Designing a nanobody against a fungal CFEM domain

How does a binder get a grip on a surface that is partly greasy and partly charged? Covering nonpolar side chains is generally favorable, but any polar group that loses its water in the process needs a new partner. That is the problem posed by a largely helical site on our target, a CFEM domain-containing protein from Hypocreomycetidae.

The target sequence is: MHLTAAIVAFCAIAVSAQDLGGLPECAKPCFIDNFPKSGCSNPNDYSCLCQSKNYIEAVTGCVVQKCQGTDLLDARQWAAEKCKAAGHPI

The starting nanobody is: QVQLVESGGGVVQAGGSLRLSCAASGSTDSIFWYAWYRQAPGNVRRLVAAILVKDGVTNYEDSVRGRFTISRDNAENTVSLQMNSLKPEDTAIYYCNVNLGWRGLFSEDDSWGQGTQVTVSS

Residues are numbered sequentially along each chain, without an antibody numbering scheme. All structures and binding effects here are computed, and only experiments could confirm them. Each variant is built on, and compared with, the best design so far, which we call the incumbent.

We begin with Phe106Ile in the binder's CDR3. The phenylalanine sits among target residues Phe31, Tyr55, Ile56, Val59, Ala79 and Cys83. The mutation is predicted to destabilize the complex greatly, and no reliable binding arrangement emerges. Isoleucine is still hydrophobic, so this pocket probably depends on the size and flat shape of the ring.

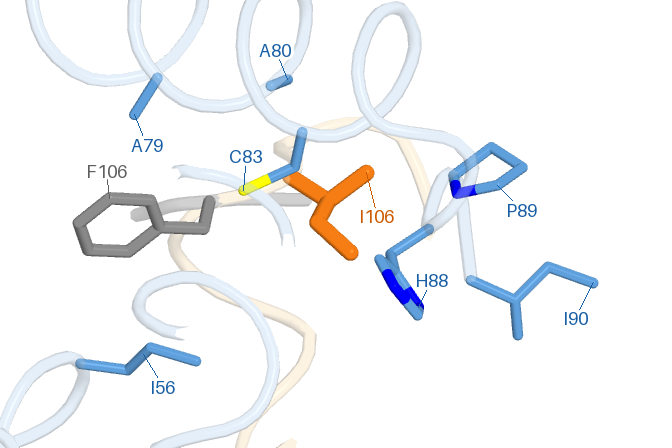
Phe106Ile, with the old side chain in gray, the new one in orange, and target residues including Ile56, Ala79 and Cys83 in blue. These views use one predicted model apiece and draw its polar contacts as dashes; the discussion ignores those that don't recur across predictions.

Arg103Ser changes a CDR3 arginine that hydrogen-bonds to the backbone of target Cys50 and rests against Pro89. This variant is less likely to bind, by the model. Serine touches target Ile90 instead, as do binder Phe106 and Ser107, but these additions apparently cannot replace what the long arginine reaches.

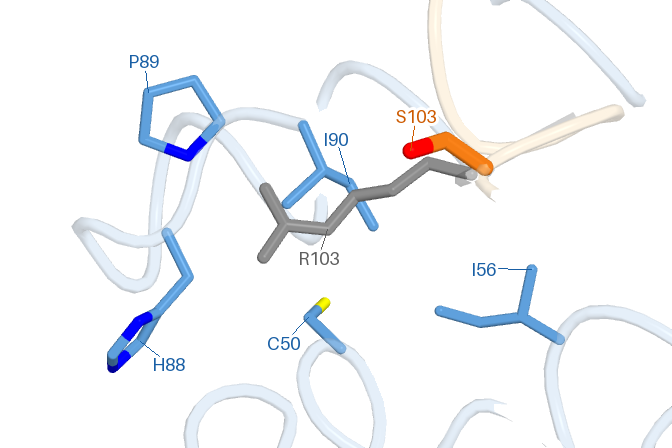
Arg103Ser beside target Cys50, Pro89 and Ile90.

Leu105Phe enlarges a CDR3 residue that contacts target Phe31, Thr60, Val63, Ala75, Arg76 and Ala79, and whose backbone hydrogen-bonds to Thr60. The change is predicted to destabilize the complex. The ring reaches target Leu72 but loses Phe31 and the hydrogen bond, while binder Trp33 and Val57 also lose contacts. The extra bulk may push the surfaces apart.

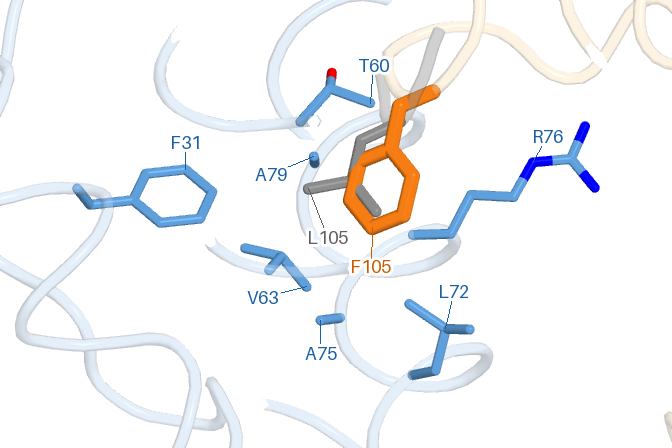
Leu105Phe among target Phe31, Thr60, Val63, Leu72 and Arg76.

In CDR2, Leu52Glu replaces a leucine lying against target Val64. By the model, binding becomes much less likely, and the nanobody cannot be placed with confidence. A plausible cause is the cost of stripping water from a carboxylate beside a nonpolar side chain.

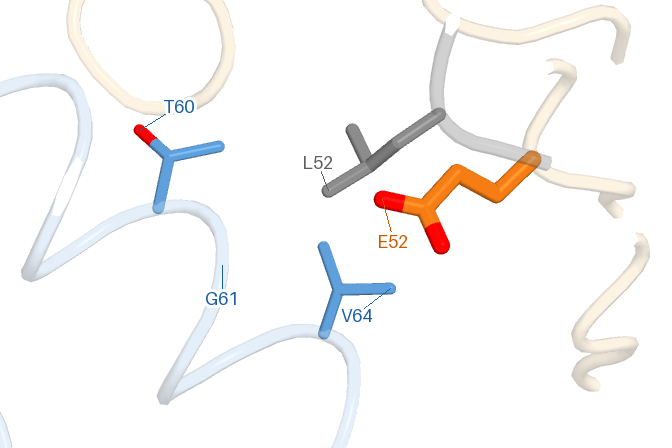
Leu52Glu near target Thr60, Gly61 and Val64.

Nearby, Lys54Tyr changes the CDR2 lysine that forms a salt bridge with target Glu57. The prediction is a less stable complex. Tyrosine finds no lasting contact, so the binder seems to give up a charge pair for nothing in return.

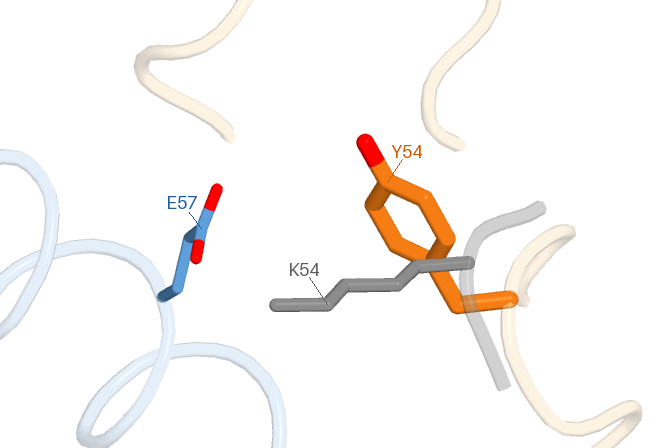
Lys54Tyr with target Glu57.

Leu52Asn returns to the leucine on target Val64, this time with a neutral amide. The variant is far less likely to bind, by the model, and has no dependable bound structure. Since glutamate and asparagine both fare badly, charge alone is an unlikely explanation. Their shared problem is probably the loss of nonpolar packing.

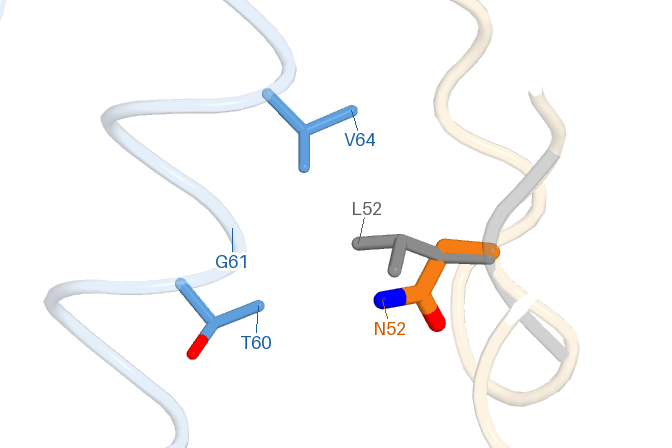
Leu52Asn laid onto the earlier design's pose, near target Thr60, Gly61 and Val64.

Arg103Lys keeps the positive charge on the residue that meets target Cys50 and Pro89. It is predicted to destabilize the complex. Lysine only grazes target Cys50, Ile56 and His88, although binder Asp109 gains a contact with Ile90. This suggests that the hydrogen-bonding geometry of arginine's guanidinium group matters beyond its charge.

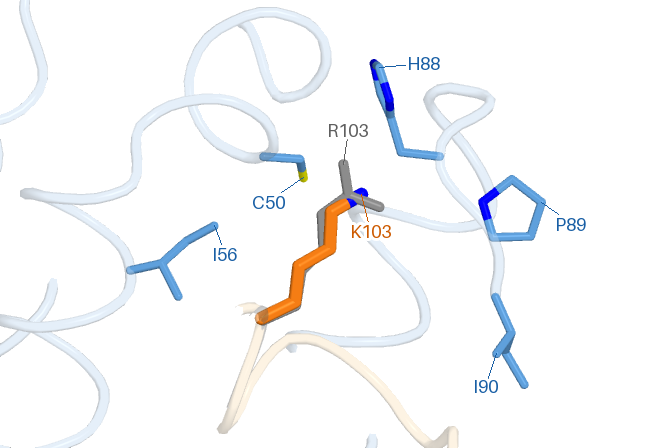
Arg103Lys beside target Cys50, Ile56, His88 and Pro89.

Ser107Val alters a CDR3 residue whose backbone hydrogen-bonds to target Arg76. The model makes this variant less likely to bind. Valine leans on target Ile90, but the hydrogen bond disappears, and binder Trp33 and Leu105 lose some packing. A branched side chain may shift the loop out of its seat.

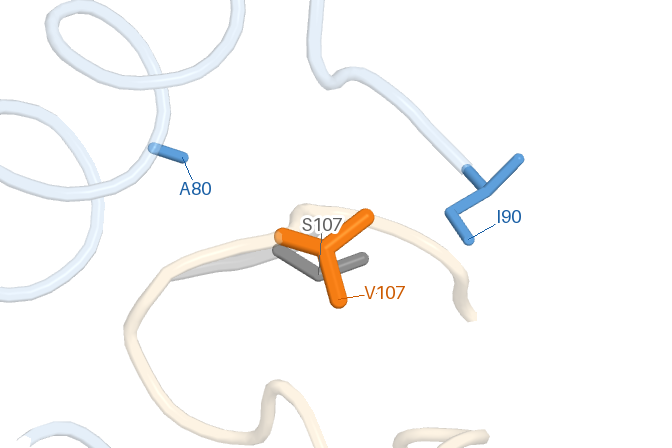
Ser107Val with target Ala80 and Ile90.

Phe32Leu/Arg103Val/Leu105Thr combines mutations in CDR1 and CDR3. Binder Phe32 touches target Thr60, Arg103 reaches target Cys50 and Pro89, and Leu105 lies between the target helices bearing Thr60 and Arg76. Together they are predicted to destabilize the complex severely, leaving no trustworthy pose. Lost hydrogen bonding and reduced nonpolar surface could both contribute, but we cannot assign the effect to any one mutation.

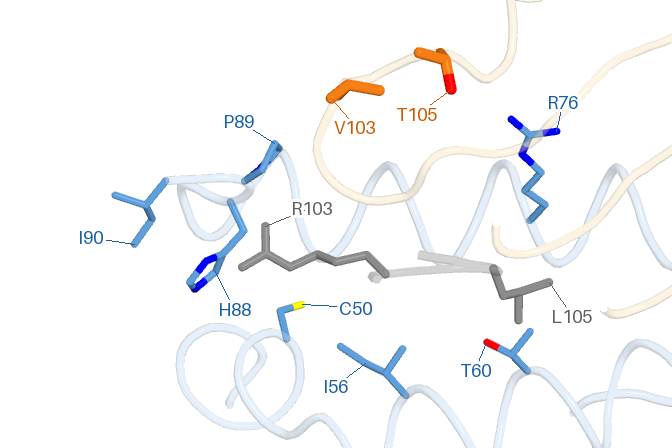
Leu105Thr and Arg103Val laid onto the earlier design's pose, with target Cys50, Thr60, Arg76 and Pro89.

Phe106Tyr adds just a hydroxyl to the ring surrounded by target Phe31, Ile56, Ala79 and their neighbors. Binding is much less likely, by the model, and no convincing complex forms. The pocket may offer the hydroxyl neither room nor a partner. Taken with the isoleucine result, this points to a close fit around phenylalanine.

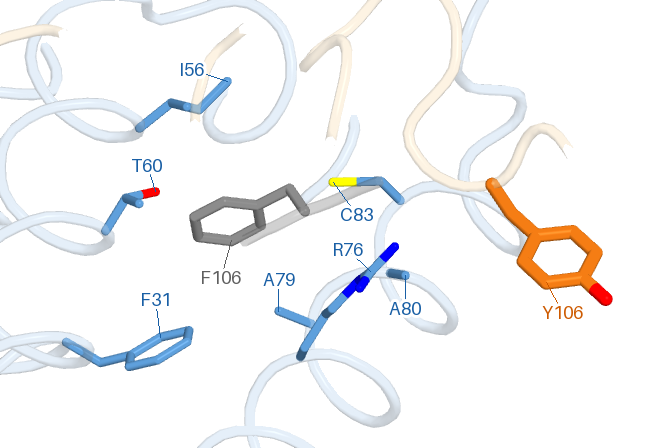
Phe106Tyr laid onto the earlier design's pose, among target Phe31, Ile56, Ala79 and Cys83.

Arg103Asn puts a short amide in place of the arginine that bonds to the backbone of target Cys50. The predicted destabilization is large, and the binder's position becomes uncertain. Asparagine presumably lacks the necessary reach, though the contacts do not explain why it fares worse than serine.

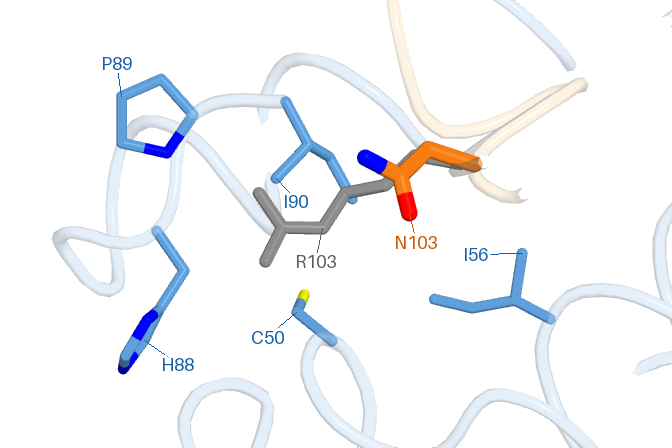
Arg103Asn near target Cys50, His88 and Pro89.

Ser107Gly removes the side chain from the residue whose backbone meets target Arg76. By the model, this variant is far less likely to bind. That backbone bond survives and neighboring residues gain contacts with target Ile90, but binder Arg103 loses its bond to Cys50. Glycine may make the loop too flexible; the contacts alone hardly account for so large an effect.

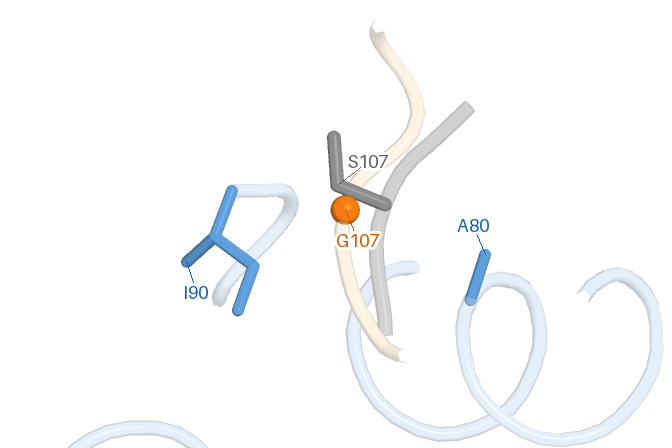
Ser107Gly beside target Ala80 and Ile90.

Trp33Asn exchanges a large CDR1 ring, in contact with target Thr60, Val64 and Arg76, for a small amide. The mutation is predicted to stabilize the complex, and this variant becomes the incumbent. Asparagine only brushes Val64, and binder Lys54 loses its salt bridge. However, framework Arg46 now touches target Gly69, framework Leu47 makes a backbone-to-backbone hydrogen bond with that glycine, and binder Leu52 reaches target Gly61. Removing the ring seems to let the nanobody settle differently and engage more of its framework.

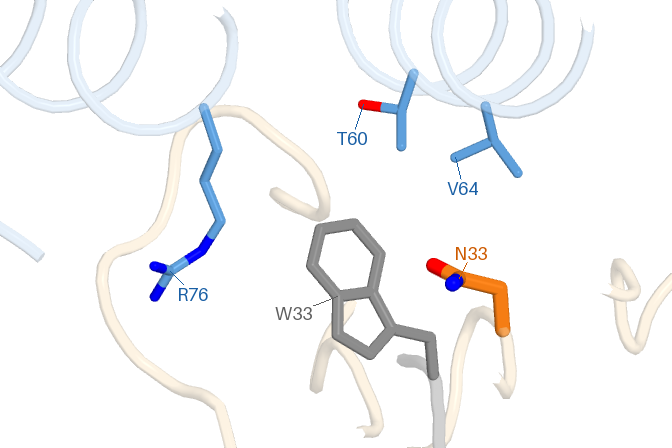
Trp33Asn with target Thr60, Val64 and Arg76.

With Asn33 in place, we revisit Leu105Phe. Here the leucine contacts target Thr60, Val63, Ala75 and Arg76 and retains its backbone bond to Thr60. The model finds the variant much less likely to bind and gives it no well-defined pose. Shrinking binder residue 33 has apparently made no room for a ring at 105.

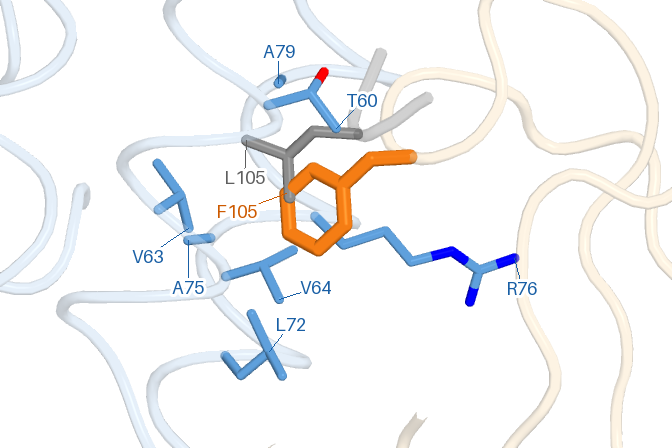
Leu105Phe among target Thr60, Val63, Val64, Ala75 and Arg76.

Phe106Arg brings a charge to the position enclosed by target Phe31, Ile56, Val59, Ala79 and Cys83. It is predicted to destabilize the complex. Arginine makes only glancing contact with target Arg76 and Ile90, while binder Leu105 loses some packing and its backbone bond. Leaving the nonpolar pocket unfilled probably unsettles the neighboring residue too.

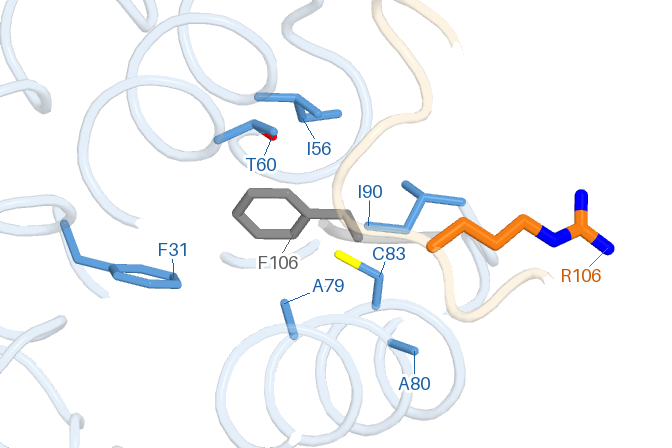
Phe106Arg with target Phe31, Ile56, Ala79, Cys83 and Ile90.

Asn99Leu changes a CDR3 residue that scarcely reaches target Arg76. This variant is more likely to bind, by the model, so Leu99 joins Asn33 in the incumbent. Leucine packs against Arg76, although binder Leu105 loses contact with target Phe31. Arginine has a hydrocarbon stem and a flat face as well as a charge, and leucine may be making use of that surface.

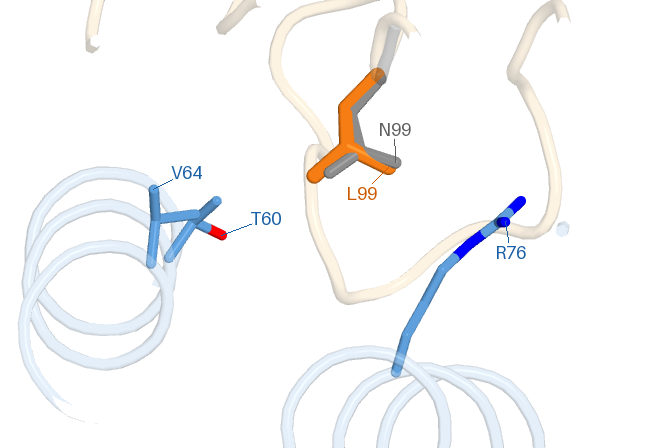
Asn99Leu near target Thr60, Val64 and Arg76.

Now consider Val57Ile/Trp102Asp/Leu105Ile. In CDR2, Val57 touches target Gln65. In CDR3, Trp102 lies on target Gln51, Lys53 and Ile56, and Leu105 on target Thr60, Val63, Ala75 and Arg76. The combination is predicted to stabilize the complex, and all three mutations pass into the incumbent.

Ile57 keeps the Gln65 contact, while Asp102 only skims the target. Ile105 preserves the backbone bond to Thr60 and trades target Ala75 for Phe31 and Ala79, and binder Phe106 adds target Tyr55 and Ile90. The loop may sit better in its groove, and aspartate may suit the nearby target Lys53, but no variant separates these contributions.

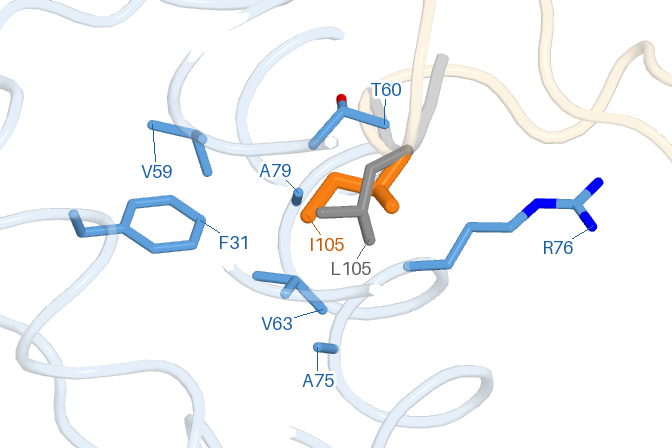
Leu105Ile among target Phe31, Thr60, Val63, Arg76 and Ala79.

Phe32Ser/Asp102Ser/Glu108Arg changes the CDR1 ring now resting on target Glu57, Thr60 and Gly61, the lightly engaged aspartate, and a CDR3 glutamate touching target Ala80. By the model, the result is less likely to bind. Arg108 forms a salt bridge with target Glu81, and binder Lys54 regains its bridge with Glu57. Yet Ser32 holds no consistent contact, Ser102 merely grazes target Ile56, and binder Phe106 and Ser107 lose interactions with Ile90. Lost packing may outweigh the new charge pairs, though the individual effects remain unresolved.

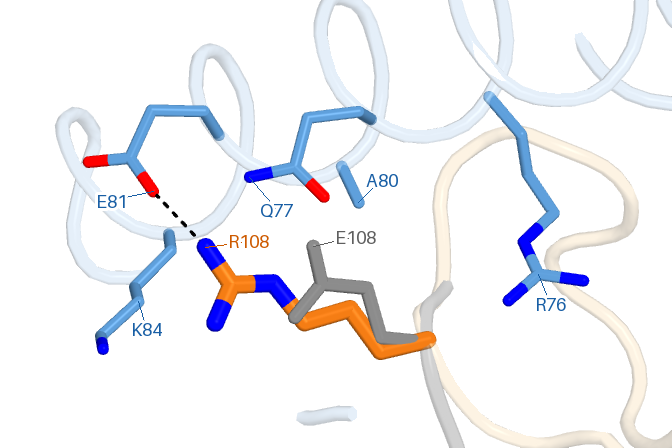
Glu108Arg beside target Ala80, Glu81 and Lys84.

Asn97Arg lengthens a residue at the base of CDR3 that has only marginal contact with target Arg76. It is predicted to destabilize the complex strongly, with no reliable bound arrangement. Crowding and repulsion between the two arginines are reasonable suspects.

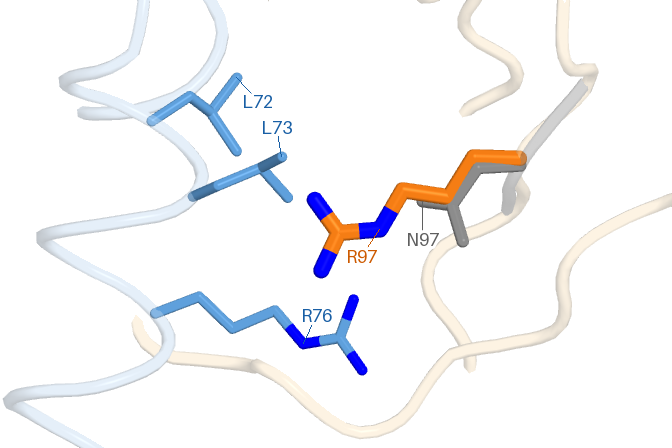
Asn97Arg laid onto the earlier design's pose, near target Leu72, Leu73 and Arg76.

The best design overall is therefore Trp33Asn/Val57Ile/Asn99Leu/Trp102Asp/Leu105Ile. By the model, it is far more likely to bind than the starting nanobody, and its interface is predicted with confidence.

Its sequence is: QVQLVESGGGVVQAGGSLRLSCAASGSTDSIFNYAWYRQAPGNVRRLVAAILVKDGITNYEDSVRGRFTISRDNAENTVSLQMNSLKPEDTAIYYCNVLLGDRGIFSEDDSWGQGTQVTVSS

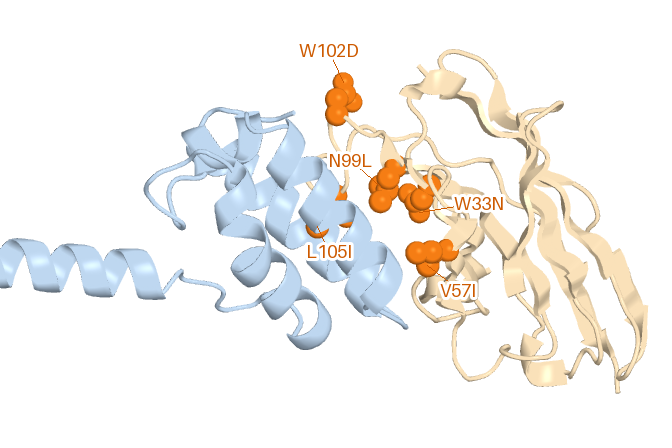
The whole final complex, with the target in pale blue, the binder in pale orange, and side chains that differ from the start as orange spheres.

So what does this target want from a binder? The predictions favor a closely fitted hydrophobic pair in CDR3: phenylalanine at 106, in the pocket lined by target Phe31, Ile56, Val59 and Cys83, and isoleucine or leucine at 105, with its backbone bonded to target Thr60. Around that pair they favor arginine at 103, serine at 107, and leucine at 99 against target Arg76, which also forms a salt bridge with binder Asp110.

Outside CDR3, they favor nonpolar leucine at 52 against target Val64, and the smaller asparagine over tryptophan at 33, with the framework meeting target Gly69. Keeping Phe32 in the binder looks prudent, although it is only ever changed alongside other residues. Lysine is preferred to tyrosine at 54, but the best design does without its salt bridge.

The predictions argue against a ring at binder position 105, polar groups at 52 or 106, and arginine at 97. They also counsel care with seemingly conservative swaps, since lysine does not stand in for the binder's Arg103, nor tyrosine for its Phe106.